# Binding the strands of a maltose acetyltransferase domain-containing protein

An exposed β-strand poses a chemical problem for a binder. Its backbone offers the same hydrogen-bonding groups as almost any other strand, so recognition also depends on the neighbouring side chains. Here a 70-residue minibinder faces a site built largely of strands on a bacterial maltose acetyltransferase domain-containing protein. All structures and outcomes below are model predictions rather than experimental results.

Target sequence: MDRQSMLHSQKIYFCTDEELAKQQMQCLEILYDYNQTRPSEGEKRGEILQRLLGAVGDNCYLEPPLRANWGRHTYLGDNVYANFNLTLVDDTYIYIGNSVMIGPNVTIATAGHPIEPALCRE

Starting binder: GRYELEVVALLGGPDDTLVITVQARRVEVTVDKPDARAETRREGDNVIVTAFRDKPNPEDPDVTVRLVYN

Structure prediction before any mutation:
Amino acid sequence: MDRQSMLHSQKIYFCTDEELAKQQMQCLEILYDYNQTRPSEGEKRGEILQRLLGAVGDNCYLEPPLRANWGRHTYLGDNVYANFNLTLVDDTYIYIGNSVMIGPNVTIATAGHPIEPALCRE
Amino acid sequence: GRYELEVVALLGGPDDTLVITVQARRVEVTVDKPDARAETRREGDNVIVTAFRDKPNPEDPDVTVRLVYN
Repeated sequence: MDRQSMLHSQKIYFCTDEELAKQQMQCLEILYDYNQTRPSEGEKRGEILQRLLGAVGDNCYLEPPLRANWGRHTYLGDNVYANFNLTLVDDTYIYIGNSVMIGPNVTIATAGHPIEPALCRE
Repeated sequence: GRYELEVVALLGGPDDTLVITVQARRVEVTVDKPDARAETRREGDNVIVTAFRDKPNPEDPDVTVRLVYN
């Protein structure tokens, strides 16, 4: 057995709040890299955006700085442009449709049903 | 200039909301579901658009909110 009091202690971490915070931190590390790109590094910036967001369609460009608490829960269609300081509070999924032009300082925030964390193995 | 924004969010549950804040003189808002609403409120230079469902509708949670603004 187990003394599985230790195992059920890991159950409280059971990929719940602690594992969710770890996953979120990983997203924030990628966001930091995105915002550190130089204007001349468009190809690198695009590659980072693909890792940062849940999906990115063709011909998308988000002017840094980009702000987000996840990024991973946001999905872009094709031909999405955003000016400076787009803020994404994507606690649940955000889908931004094709052919949009987002002005500066826009905030898009979802609230309600949180995305459940993935269960981790014990 | 003029900007257009289209966002799809999951607004199926009773507490689900989408809030979009833009700096704009004028915002036109449309919502693609008859049982969903968007309300606007101005705070200084910002217009705050809050979208939500009148009643829970978990079977059809997707709501598209479109803004055209300047």

Initially, the binder's first strand pairs with the target from Tyr95 to Met101, and its second pairs with Thr107 and Ala109. Each trial makes replacements in the parent, the best design so far. Replaced residues always belong to the binder.

## 1. Pro14→Lys + Tyr69→Glu

If Pro14→Lys + Tyr69→Glu is introduced, binding is predicted to weaken greatly, so the parent stays. Binder Tyr69, in strand 6, hydrogen-bonds to the backbone of target Gly103, whereas glutamate makes no stable contact. Loop residue Pro14 only grazes target His113, and lysine loses that touch. Binder Tyr3 also shifts its packing from target Met101 to Val106. Losing Tyr69 is the likelier cause, though neither replacement is tested alone.

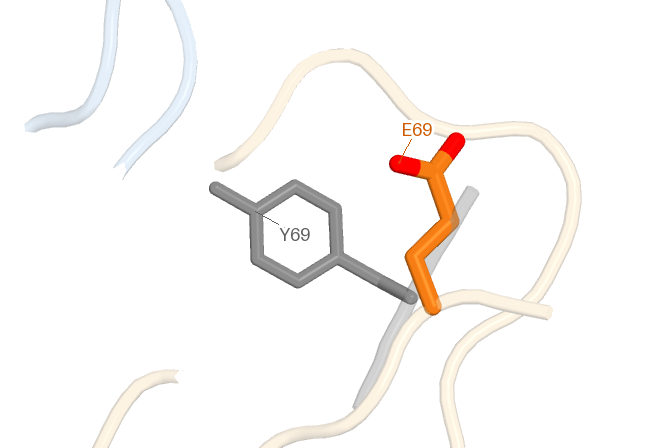
Tyr69→Glu, with the old binder overlaid on the new pose and no target residue near enough to draw; close-ups show old side chains in gray, new ones in orange and target residues in blue. Here and below, any dashes link polar atoms that lie close in one sampled model; the description keeps to bonds found in a majority of the models.

## 2. Val8→Ile

The predicted outcome of Val8→Ile is a gain in binding, and this variant becomes the parent. Both residues pair through the backbone with target Tyr95 and pack against it. Isoleucine's extra carbon may cover the ring better, apparently outweighing a lost hydrogen bond from binder Asp16 to the target His113 backbone.

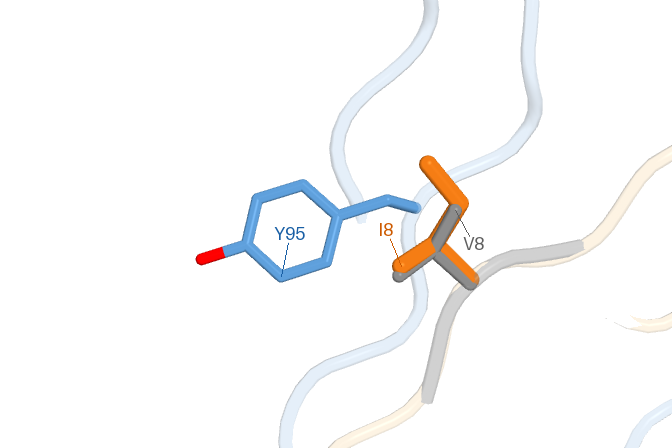
Val8→Ile beside target Tyr95.

## 3. Thr17→Pro

In silico, the Thr17→Pro variant's affinity declines relative to the parent, which is retained. This loop position keeps its backbone hydrogen bond to target Ala111, and proline adds packing there. The contacts do not explain the decline.

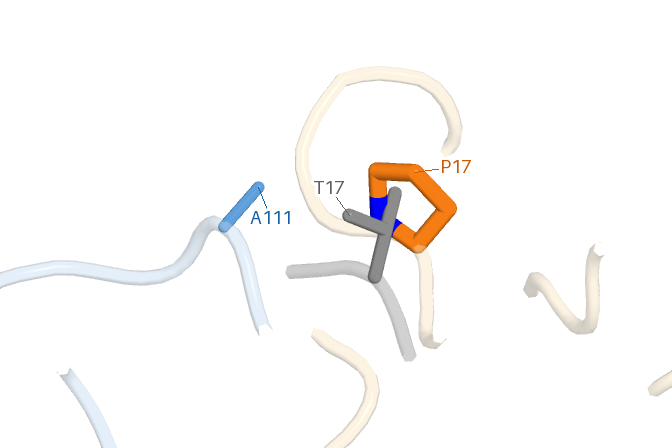
Thr17→Pro beside target Ala111.

## 4. Glu4→Asn + Thr17→Pro

Modelling suggests that, upon Glu4→Asn + Thr17→Pro, the binder gains affinity, and both replacements are carried forward. Asn4 keeps the backbone pairing with target Met101 and adds side-chain hydrogen bonds to the backbone of Ser99 and Met101. Pro17 still bonds to target Ala111. Since proline alone is unfavourable, the gain points to asparagine, whose short amide can both donate and accept hydrogen bonds.

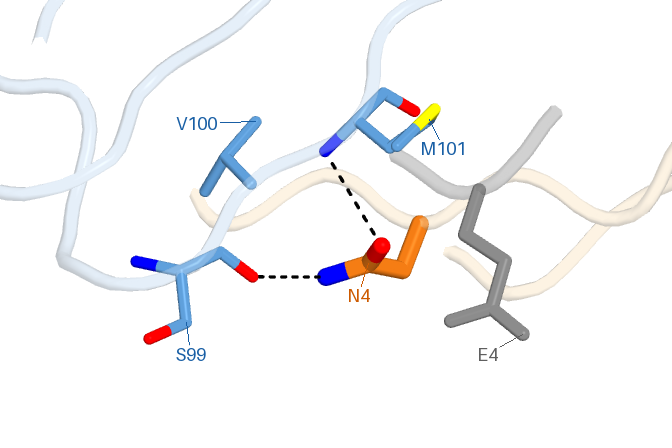
Glu4→Asn with target Ser99, Val100 and Met101.

## 5. Pro61→Trp

With Pro61→Trp, binding is expected to stay about the same, and the parent stands. The loop proline packs against target His8, while tryptophan finds no lasting partner. Binder Leu10 also loses its packing on target Tyr93, so both contacts appear dispensable here.

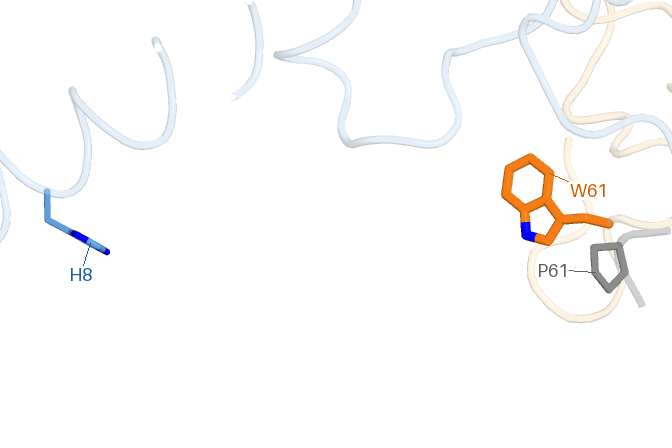
Pro61→Trp near target His8.

## 6. Val19→Glu

The computed outcome of Val19→Glu is no real change in binding, and it is not adopted. This strand 2 position pairs with target Ala109 through its backbone, which glutamate does equally well. Binder Pro17 gains packing on target Ala111, while binder Ile20 loses it on Ile108.

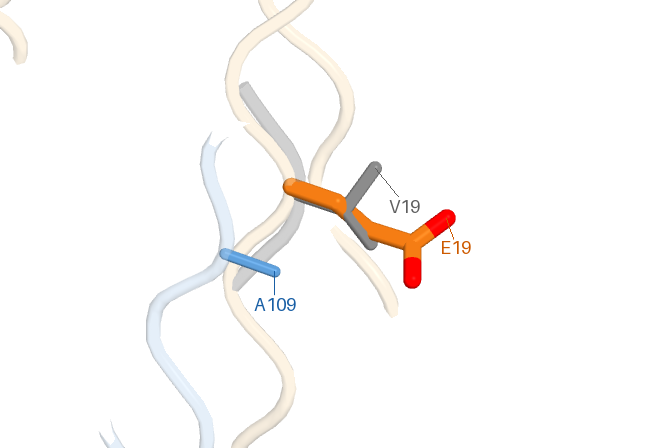
Val19→Glu beside target Ala109.

## 7. Asn4→Ser + Val22→Thr

The Asn4→Ser + Val22→Thr variant's modelled affinity falls below that of the parent, which remains. Serine keeps the pairing with target Met101 but lacks asparagine's side-chain hydrogen bonds. In strand 2, Val22 packs against target Val106, whereas the more polar threonine only brushes Asn105 and Val106. Either loss could be responsible.

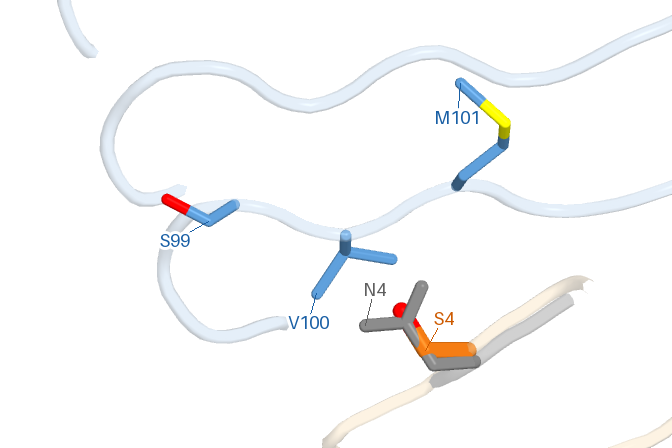
Asn4→Ser with target Ser99, Val100 and Met101.

## 8. Val19→Ile + Ile20→Ser

Modelling suggests that, upon Val19→Ile + Ile20→Ser, the binder loses much of its affinity, and the variant is discarded. In the parent, Val19 pairs with target Ala109 and Ile20 packs against Ile108; the variant cannot be placed reliably. Because position 19 accepts even glutamate, suspicion falls on the small, polar Ser20, which may undermine both the hydrophobic interface and the binder's fold.

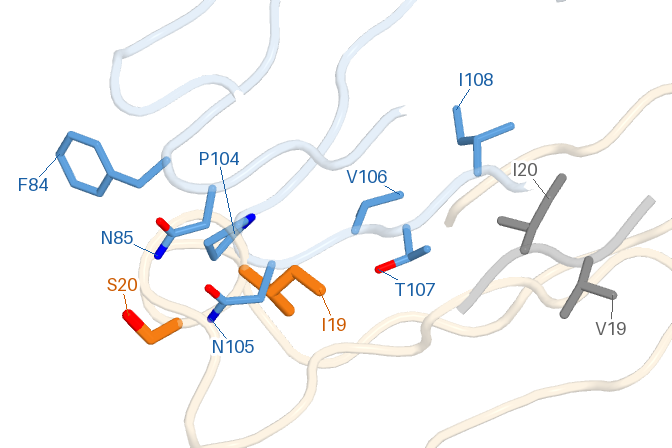
Val19→Ile + Ile20→Ser overlaid on the parent's pose, with target residues including Val106, Thr107 and Ile108.

## 9. Ala9→Phe + Leu18→Gly

If Ala9→Phe + Leu18→Gly is introduced, predicted binding stays about the same, and the parent is kept. Ala9, in strand 1, scarcely reaches target Tyr93, but phenylalanine packs against Ile108 and Thr110. In strand 2, Leu18's light contact with target Ile108 through Thr110 shrinks to Ala109 alone, and binder Ile20 stops packing on Ile108. The new ring may offset these losses.

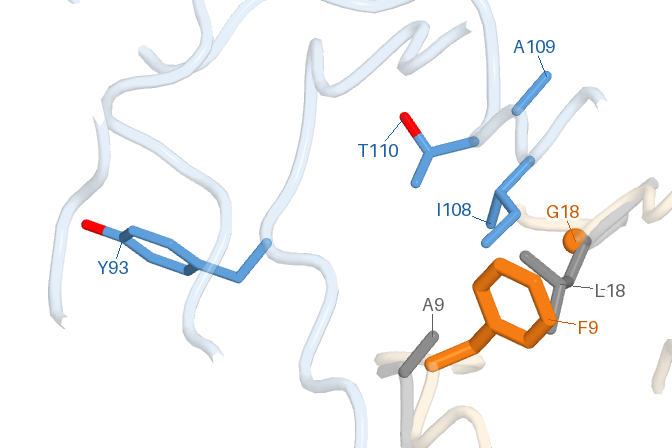
Ala9→Phe + Leu18→Gly with target Tyr93, Ile108, Ala109 and Thr110.

## 10. Ala9→Ser

The predicted outcome of Ala9→Ser is essentially unchanged binding, so alanine stays. Serine turns a faint contact with target Tyr93 into a hydrogen bond to its backbone, perhaps only repaying the cost of stripping water from the hydroxyl.

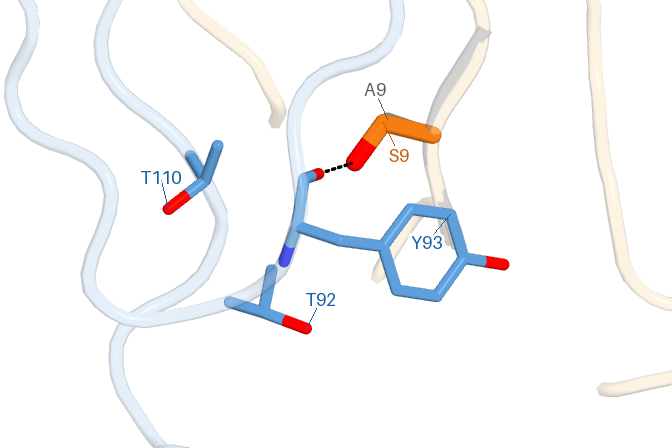
Ala9→Ser with target Thr92, Tyr93 and Thr110.

## 11. Ala9→Val + Val22→Arg

In silico, the Ala9→Val + Val22→Arg variant's affinity drops far below that of the parent, which stands. No dependable pose emerges. Position 9, near target Tyr93, has accepted both serine and phenylalanine, so the likelier cause is Arg22, a long, charged side chain where valine packs against target Val106.

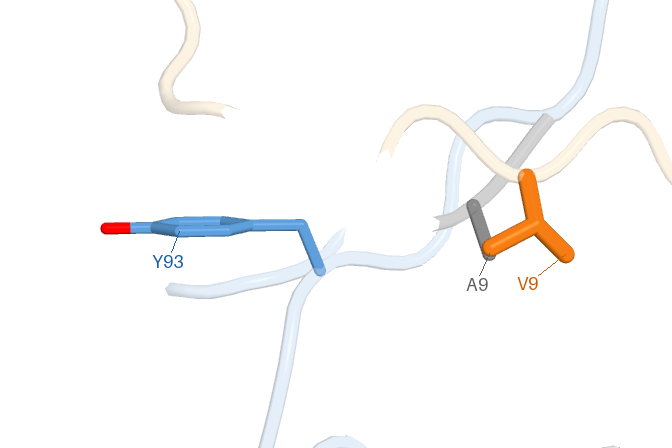
Ala9→Val near target Tyr93.

## 12. Tyr3→Ile

Modelling suggests that, upon Tyr3→Ile, the binder loses affinity sharply, so tyrosine is retained. Its ring lies across target Met101, Ile102 and Gly103, whereas isoleucine only skims Met101. Neighbouring binder Asn4 also loses its hydrogen bonds to target Ser99 and Met101. The broad ring thus seems to hold this end of strand 1 in place.

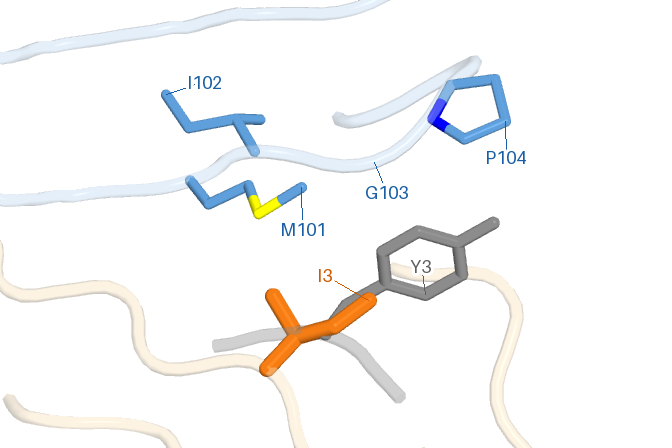
Tyr3→Ile with target Met101, Ile102, Gly103 and Pro104.

## 13. Ala9→Gly + Leu18→Ala

With Ala9→Gly + Leu18→Ala, binding is predicted to weaken greatly, and the parent is unchanged. Gly9 loses alanine's slight contact with target Tyr93, as binder Leu10 loses its packing there. Ala18 touches target Ala109 through Ala111 lightly but no longer reaches Ile108. Unlike in trial 9, no phenylalanine compensates for the missing leucine, and glycine may also loosen strand 1.

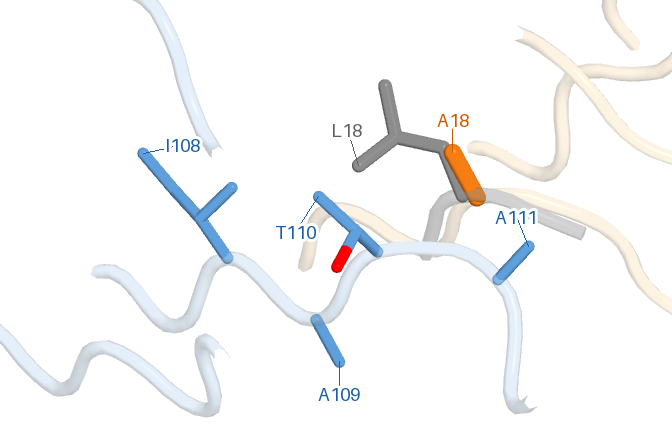
Leu18→Ala with target Ile108, Ala109, Thr110 and Ala111.

## 14. Tyr3→Ile + Val7→Asp

The computed outcome of Tyr3→Ile + Val7→Asp is a large loss of binding, and neither is kept. Ile3 packs only against target Ile102, and Asp7 gives up valine's packing on Ile108 for a glancing contact with Tyr95. Strand 1 slips: binder Arg2 takes over the pairing with target Met101, Asn4 moves to Gly97, and Leu5 packs against Ile96. Since Ile3 alone is very unfavourable, aspartate's share is uncertain.

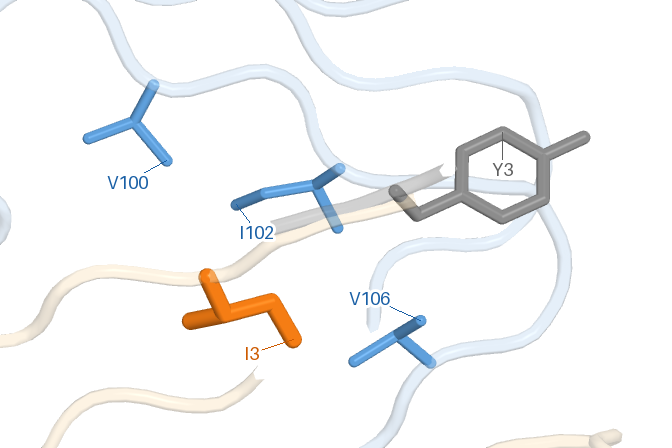
Tyr3→Ile, with the old binder overlaid on the new pose, near target Val100, Ile102 and Val106.

## 15. Glu6→Leu + Asp16→Glu

The Glu6→Leu + Asp16→Glu variant's modelled affinity is on par with the parent's, and it is not adopted. Leucine preserves both backbone pairing and packing with target Gly97. In the loop, Asp16 packs against target Ala111 and hydrogen-bonds to the Gly112 backbone, while glutamate only grazes Ala111. Neither original side chain appears essential.

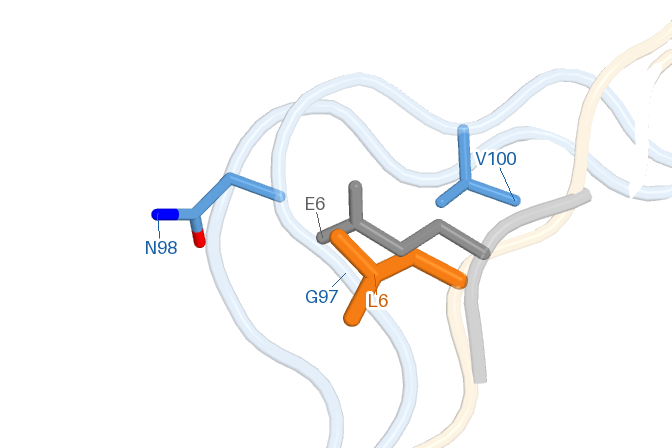
Glu6→Leu with target Gly97, Asn98 and Val100.

## 16. Ile8→Arg + Asp62→Ser

Modelling suggests that, upon Ile8→Arg + Asp62→Ser, the binder gains affinity, and both replacements are kept. Arg8 maintains the pairing and packing with target Tyr95. In strand 6, Ser62 gives up aspartate's hydrogen bond to target Tyr93, and binder Leu10 loses its packing there. The contacts do not explain the gain. A cation–π interaction between arginine and Tyr95 is plausible, but neither replacement is isolated.

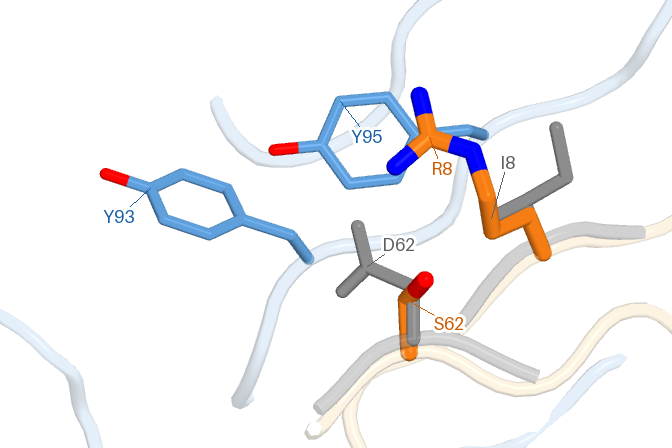
Ile8→Arg + Asp62→Ser with target Tyr93 and Tyr95.

## What the target wants from a binder

The best design carries Glu4→Asn + Val8→Arg + Thr17→Pro + Asp62→Ser. Its interface is modelled with confidence, and its predicted binding is far better than that of the starting design.

Final binder: GRYNLEVRALLGGPDDPLVITVQARRVEVTVDKPDARAETRREGDNVIVTAFRDKPNPEDPSVTVRLVYN

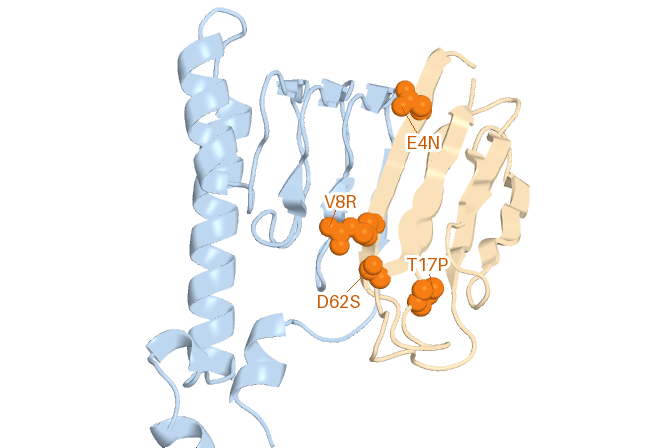
The final complex, with the target in pale blue, the binder in pale orange and side chains that differ from the start as orange spheres.

The predictions favour two paired strands, with binder positions 4, 6 and 8 bonded to target Met101, Gly97 and Tyr95, and positions 19 and 21 to Ala109 and Thr107. Nonpolar binder residues Leu5, Val7, Ile20 and Val22 cover target Ile102, Val106 and Ile108, while binder Gln23 hydrogen-bonds to target Asn105.

The clearest side-chain preferences in the binder are tyrosine at 3, lying over target Met101 through Gly103, and asparagine at 4, bonding to the target backbone. Position 8 suits isoleucine or, at least alongside Ser62, arginine against target Tyr95. Tyr69 is probably worth keeping for its bond to target Gly103, whereas positions 6, 16, 19 and 61 tolerate the replacements tried.

The predictions disfavour isoleucine at 3, proline at 17 on its own, and shrinking positions 9 and 18 together. They also caution against polar or charged residues at 7, 20 and 22, although that evidence comes only from paired replacements.